# Editing a minibinder against a dinitrogenase cofactor biosynthesis protein

The starting design is a helical minibinder of 76 residues with no reliably predicted position on its target, a dinitrogenase iron-molybdenum cofactor biosynthesis domain-containing protein. All structures and binding changes here come from computed predictions of each variant's interface, not from measurements.

The starting binder: QNRRSREQRDLRLLEDGLDAFEAALAANPNFTYEDFLAFFAEARRYLRRQGVSARSISMLRDVMQEDFDEAQRARQ

The target, possibly one domain of the full protein: MITRERGISMTGKIRIACATDDEETLISGHFGSAKIYMIYDIDMDTGTITFIRKVENTSPEEREHGDPEKARSVSEILKDAHVLLCCAMGKNIIRMRKKYCIVVSNETNIRNALERLRDRSNLISEQMNRGSNKDREIIRI

Backbone model:
Amino acid sequence: MITRERGISMTGKIRIACATDDEETLISGHFGSAKIYMIYDIDMDTGTITFIRKVENTSPEEREHGDPEKARSVSEILKDAHVLLCCAMGKNIIRMRKKYCIVVSNETNIRNALERLRDRSNLISEQMNRGSNKDREIIRI
Amino acid sequence: QNRRSREQRDLRLLEDGLDAFEAALAANPNFTYEDFLAFFAEARRYLRRQGVSARSISMLRDVMQEDFDEAQRARQ
Repeated sequence: MITRERGISMTGKIRIACATDDEETLISGHFGSAKIYMIYDIDMDTGTITFIRKVENTSPEEREHGDPEKARSVSEILKDAHVLLCCAMGKNIIRMRKKYCIVVSNETNIRNALERLRDRSNLISEQMNRGSNKDREIIRI
Repeated sequence: QNRRSREQRDLRLLEDGLDAFEAALAANPNFTYEDFLAFFAEARRYLRRQGVSARSISMLRDVMQEDFDEAQRARQ
């Protein structure tokens, strides 16, 4: 009985989450406080970048003061992502590194950052294929 | 390069601390705020001996606090 929710596809797609307030640029602040998450796939075989969905963030930290019934954790929004693409890591780097491959880009434009990541997608696969999160490294592009 | 090696080492130490804290929370349904403070005090002493910066230790405290608060809400 397999309970693994997230798999690494060696012949498929890598799912990338981008935290943004304006749909065009990566936020420089706390990844979990973004207004919007933009989800993309990068096809490992063709390099095609496909927009999958936009998800509005209803994080309780921003305008709610912790109502548990209204809380939707960022991890639920991001549960099918393999990679977090950011230009800076906030205080949650410790927790996020345990679940996701972290890519830090000095490009803040989302499309440009995704194209850079596409050109280096094998690095993502290598990190995700390590069996333990304690050996993963932050990738800087 | 040595900066990135230290960053990776420090992150692993912080992750180990968080894993230990999460295990302690899971093992004790009556975990109190006093228990949290004691746990963090021990973690801080260890991390400081390892050369981890005060800023990084403060980040760990904030993350542990979030986990503690979530555990408390789940018990109501």

Each mutant is made from the best design so far and compared with it. Edits are always to the binder, and they carry forward only when the prediction improves.

1. D67->W replaces a small acidic residue in the third helix, which has no dependable target partner, with a large aromatic one. How does it look for binding? Poor; predicted binding deteriorates. The mutant has no settled placement either, so contacts cannot tell us whether lost charge or added bulk matters.

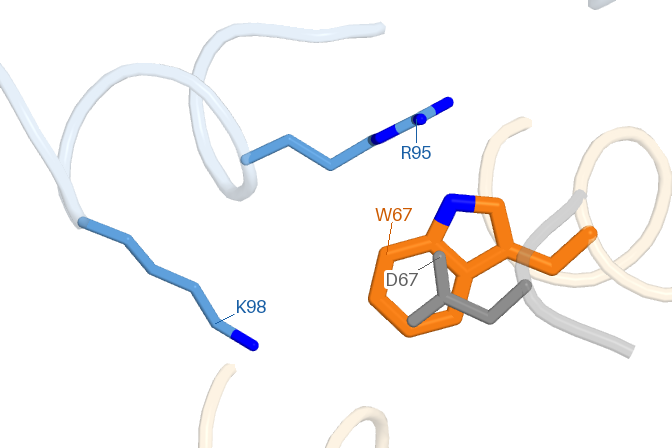
D67->W is shown with the old side chain in gray, the new one in orange, and target residues R95 and K98 in blue. Dashes in these pictures mark polar contacts in a single prediction; the text goes by what most predictions agree on, which may be fewer bonds.

2. L11->H puts a polar ring in place of a first-helix leucine whose contacts are uncertain. Is this a neutral change as far as binding goes? No, it is predicted to be detrimental. The binder's position remains unresolved, though the result may reflect a need for a hydrophobic side chain here.

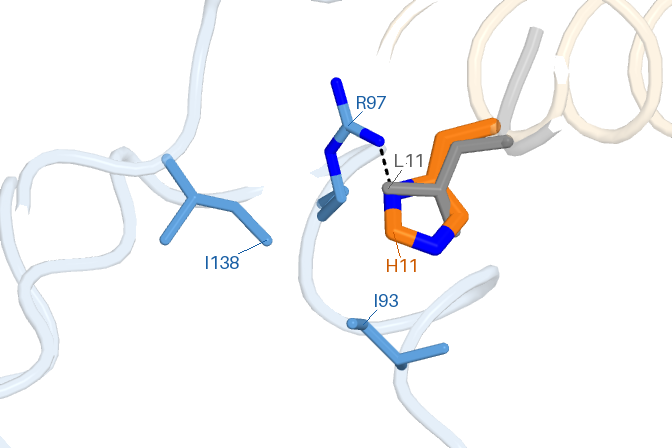
L11->H is shown with target residues I93, R97 and I138.

3. L18->K gives a positive charge to another first-helix position without established contacts. Is the effect on affinity positive, negative, or null? About null, by the prediction. With no trustworthy complex to inspect, we can infer only that this leucine offers little advantage over lysine at this stage.

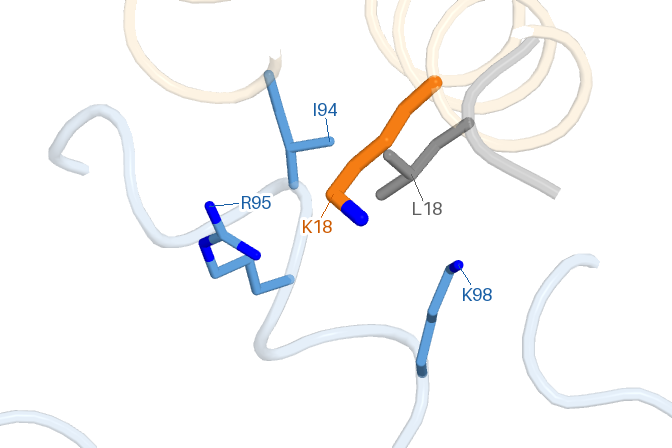
L18->K appears beside the target's I94, R95 and K98.

4. L14->F swaps a first-helix leucine, its partners unknown, for a larger hydrophobic residue. True or false: the binder is no longer expected to bind as well as the best design so far. True, it is predicted to bind less well. No clear interface explains why, but a rigid ring cannot always fit where a branched chain does.

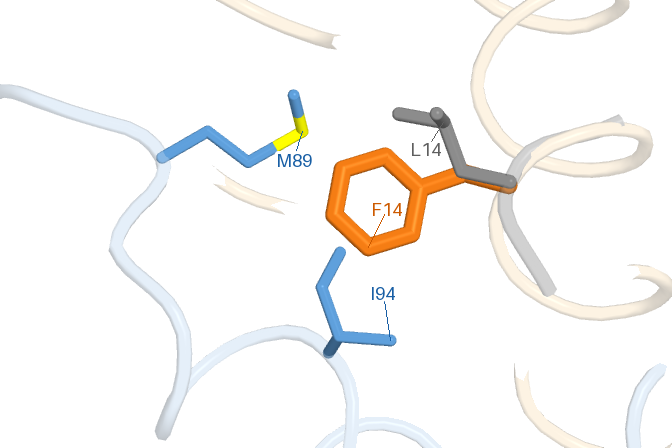
L14->F is shown with target residues M89 and I94, the old binder laid onto the new pose.

5. R73->H shortens a third-helix side chain with no assignable contacts and removes most of its charge. Does it help or harm binding? Neither, really, in the prediction. The binder still finds no definite site, and R73 stays.

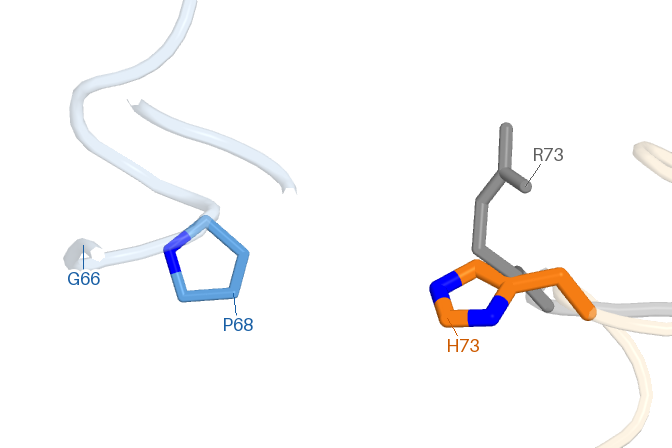
R73->H is drawn with target residues G66 and P68.

6. R12->Y and D19->W in the first helix, with R73->Y in the third, turn three charged residues of uncertain role into aromatics. What's the verdict? Unfavourable, with weaker predicted binding. The added rings produce no convincing interface, and the loss cannot be assigned to any one edit.

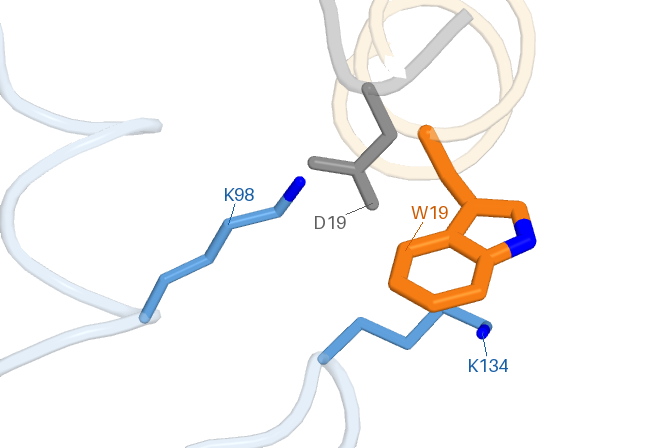
D19->W, one of this mutant's edits, is shown with target residues K98 and K134.

7. Q8->W exchanges a flexible, polar residue in the first helix, with no firm contacts, for a broad ring system. How does this look for binding? Poor; modelled binding declines. The placement stays doubtful, leaving the decline without a structural explanation.

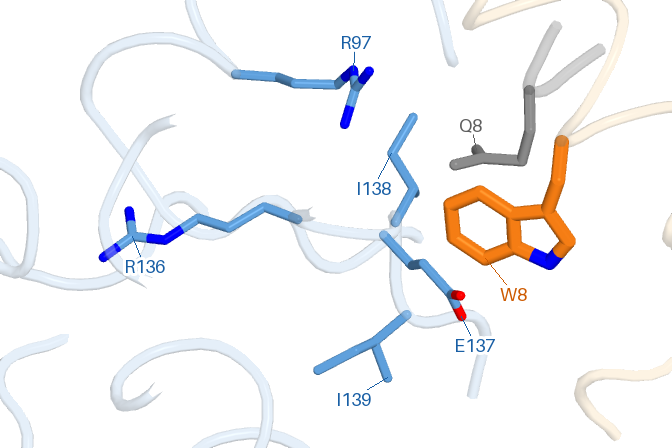
Q8->W appears with target residues R97, R136, E137, I138 and I139.

8. L11->F, D19->T and E22->K enlarge a hydrophobic residue and make the first helix more positive, all at positions with undetermined partners. Is the combination neutral for binding? No, it is computed to be detrimental. Either shape or charge could be responsible, and there is no reliable complex to separate them.

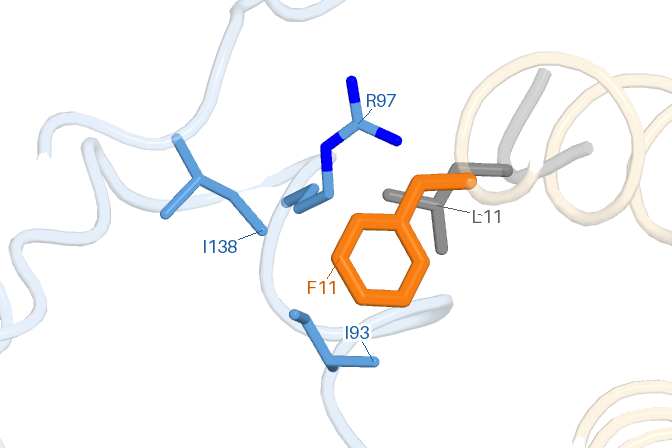
L11->F from this mutant is drawn with the target's I93, R97 and I138.

9. D19->L replaces an aspartate, still without a known partner, with a hydrophobic residue of similar size. Is the expected effect on affinity positive, negative, or null? Negative. The geometry remains uncertain, but every mutant that has removed D19 has fared worse, suggesting that its negative charge is useful.

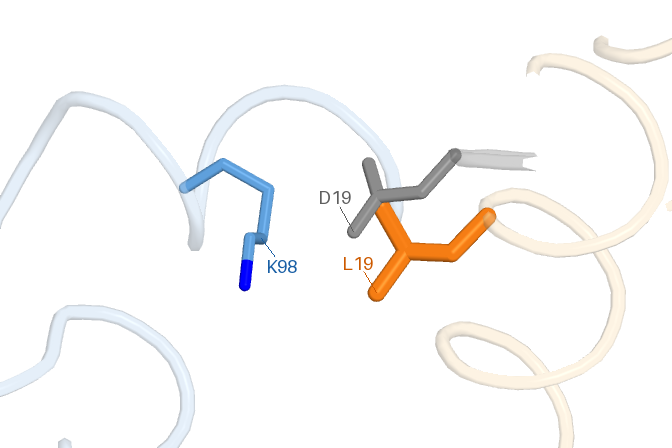
D19->L is shown beside target residue K98.

10. R12->K keeps the positive charge but changes the tip of a side chain whose contacts are unresolved. True or false: predicted binding falls below that of the best design so far. False; it is about the same. Neither basic residue gives the binder a definite position, and the starting design remains our reference.

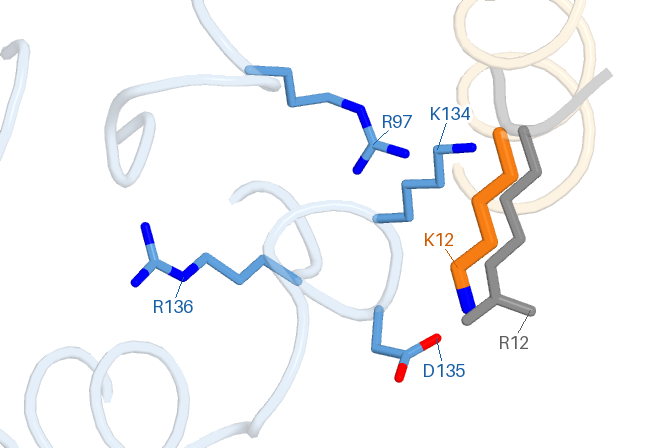
R12->K appears with target residues R97, K134, D135 and R136.

11. E22->R reverses a charge in the first helix, again where no partner can be named. Does it help or harm binding? It harms, according to the prediction. No dependable contacts emerge, but together with D19->L, the result suggests that acids along this stretch suit the target.

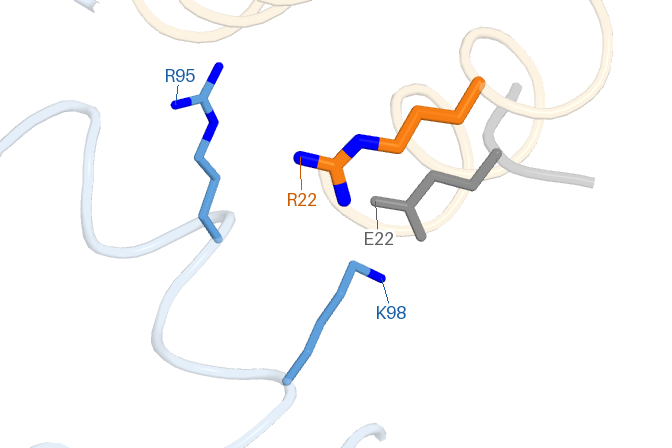
E22->R is drawn with target residues R95 and K98.

12. E66->D shortens a third-helix acid, its contacts undefined, by one carbon. What's the verdict? Neutral, with predicted binding essentially unchanged. Keeping the charge may be enough, although a binder that still lacks a settled site tells us little about ideal side-chain length.

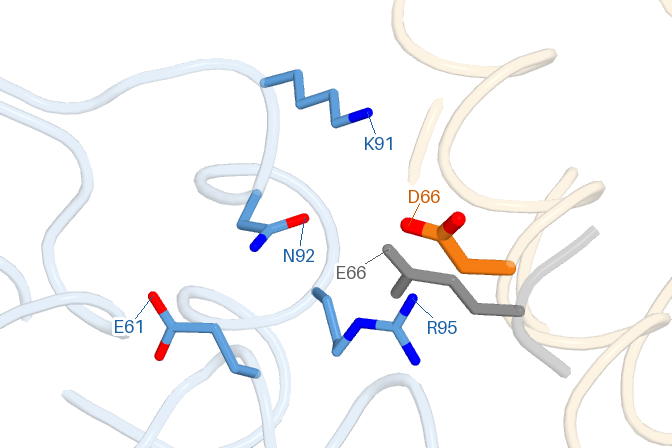
E66->D is shown with the target's E61, K91, N92 and R95.

13. M59->Y puts an aromatic ring in place of a flexible third-helix methionine with no established partner. How does it look for binding? Unremarkable, with little change predicted. The complex is still too uncertain to interpret, and M59 stays.

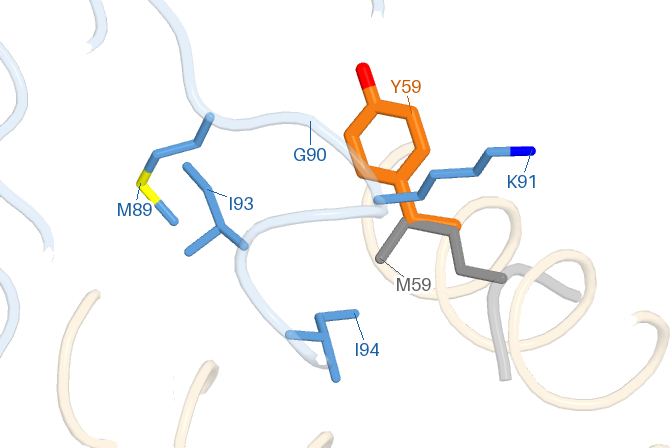
M59->Y appears with target residues M89, G90, K91, I93 and I94.

14. R12->N replaces the long, positive arginine, which has no reliable contacts, with a short, uncharged amide. Is this neutral as far as binding goes? No, it is predicted to be beneficial, and this mutant becomes the best design so far. The binder now has a well-defined position, where N12 hydrogen-bonds to the target's R97 and to the backbone of its K134, also resting against K134. Since lysine made little difference here, the likely advantage is removing a positive charge near two basic target residues while supplying a compact hydrogen-bonding group.

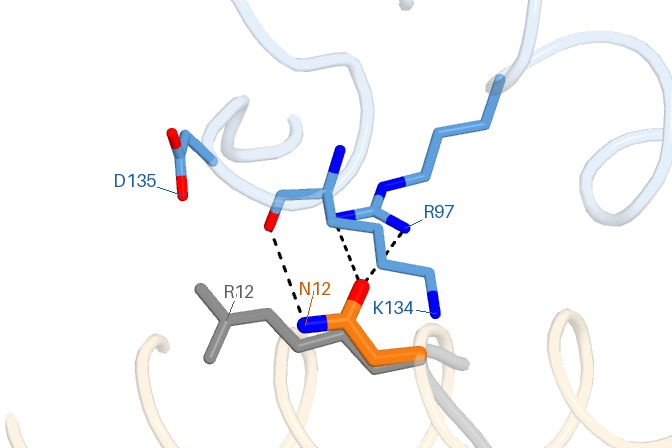
R12->N is shown with target residues R97, K134 and D135.

15. L11->Q makes a polar residue of the leucine that now lies against the target's R97 and I138. True or false: the binder is expected to bind less well than the best design so far. True, and it also loses its clear placement. Histidine fared worse here too, so I138 and the hydrocarbon stem of R97 probably need a nonpolar partner. L11 stays.

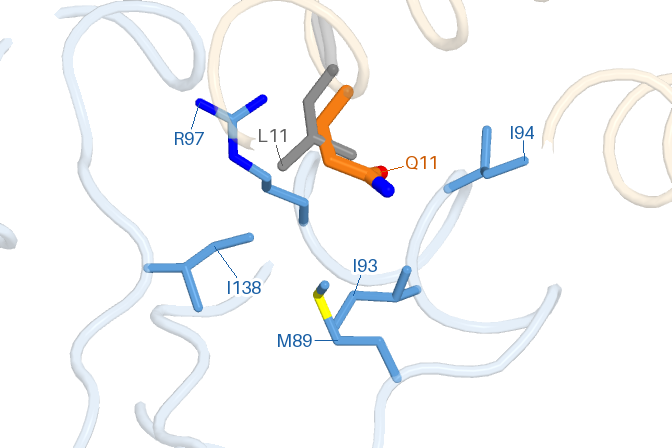
L11->Q is drawn with target residues M89, I93, I94, R97 and I138.

16. Q8->R replaces a glutamine that hydrogen-bonds to the target backbone at K134 and D135. Does it help or harm binding? It helps greatly in the prediction, and joins R12->N in the best design so far. R8 gives up those hydrogen bonds, lies along the target's D135 and E137, and forms a salt bridge with E137. A long, positive side chain appears to suit this acidic spot, despite the like charge of the target's R130 nearby.

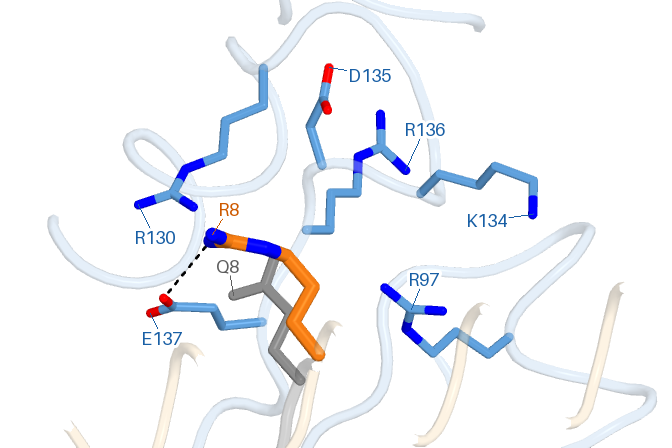
Q8->R appears with target residues R97, R130, K134, D135, R136 and E137.

17. Y46->S removes a ring from the second helix, where the tyrosine makes no lasting contact with the target. What's the verdict? Neutral; computed binding hardly changes. Serine makes no consistent contact either, which probably explains the indifference, and the edit is not kept.

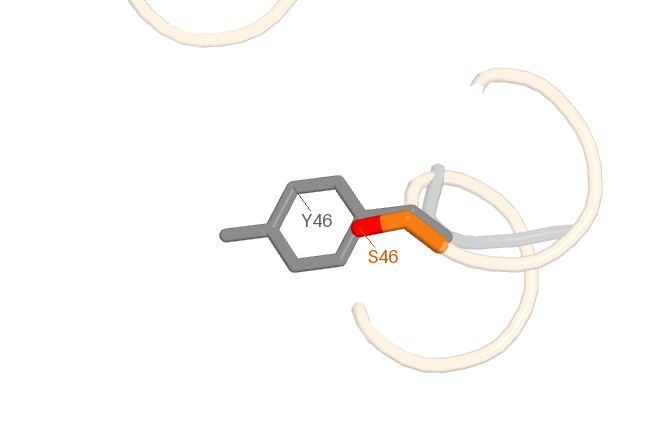
Y46->S is shown with no target residue near enough to draw.

18. R8->K changes the arginine that touches the target's D135, forms a salt bridge with E137 and sits near R130. How does it look for binding? Unremarkable, with predicted binding about level. Lysine still lies against D135 and E137, close to R130, but lacks the salt bridge. That suggests the earlier gain owes more to packing and general charge attraction than to one particular bridge. R8 is retained.

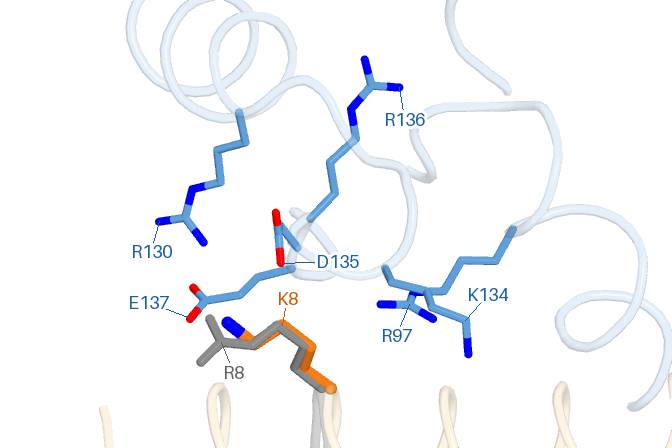
R8->K is drawn with target residues R97, R130, K134, D135, R136 and E137.

19. R4->A, L18->E and R55->Y come together. In the first helix, R4 touches the target's E137 and L18 its I94, while R55 in the third helix has no persistent partner. Is the combination neutral for binding? No, it is predicted to be beneficial, and all three edits are kept. A4 still touches E137, and Y55 makes no regular contact. E18 stays against I94 and adds salt bridges to the target's R95 and K98, while the binder's E22 loses its bridge to R95. The new bridges are a plausible reason, as is the lower overall positive charge, but no mutant isolates any of these edits.

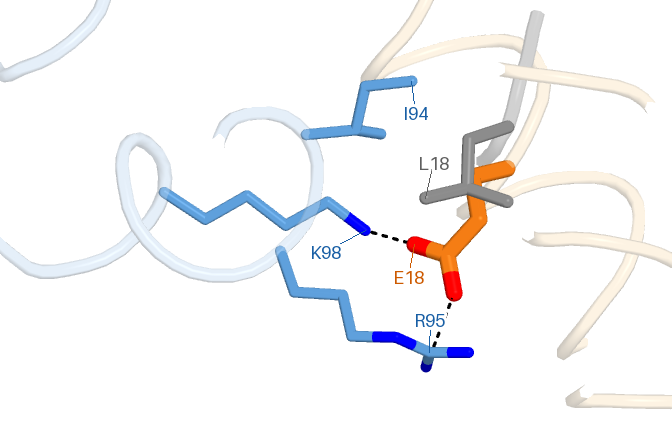
L18->E from this mutant is shown with target residues I94, R95 and K98.

The best design overall carries R4->A, Q8->R, R12->N, L18->E and R55->Y. It is predicted to bind far better than the starting design, with a confidently modelled interface.

Its sequence: QNRASRERRDLNLLEDGEDAFEAALAANPNFTYEDFLAFFAEARRYLRRQGVSAYSISMLRDVMQEDFDEAQRARQ

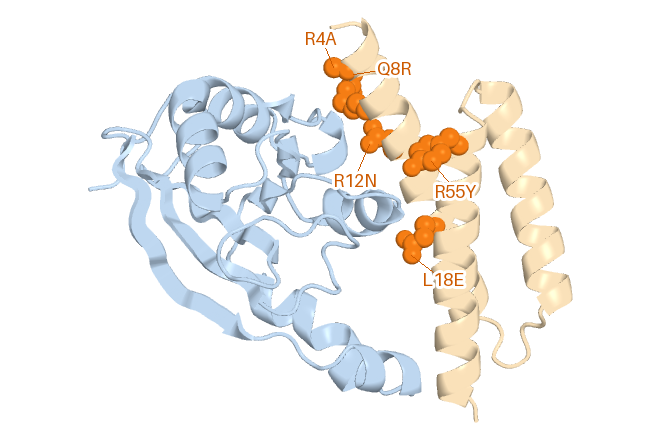
The final complex is shown with the target in pale blue, the binder in pale orange, and side chains that differ from the start as orange spheres.

What, then, does this target want from a binder? The predictions favour a helix with a hydrophobic centre bordered by acids. The binder's L11 rests against the target's I93, R97 and I138, and its L14 against I94. Leucine is the best residue tried at both positions.

Around that centre, binder acids form salt bridges with basic target residues: E7 with R140, E15 with R97, D16 with K134, E18 with R95 and K98, and D19 with K98. From the third helix, E66 pairs with the target's K91 and R95, and D67 with R95. The binder's M59 and V63 add packing against K91, with V63 also reaching I94 and R95. Several of these roles rest on the modelled structure alone.

Two binder positions have more particular preferences. Position 12 does best with a small, neutral hydrogen-bonding residue beside the target's R97 and K134. Position 8 favours arginine or lysine along the target's D135 and E137, where the final design keeps the packing without a salt bridge.

The predictions argue against polar residues at binder position 11, bulky rings at 8, 14 or 67, positive charge at 12 or 22, and removing the acid at 19. Most of those warnings arise before the binder has a clear position, so their structural reasons remain tentative.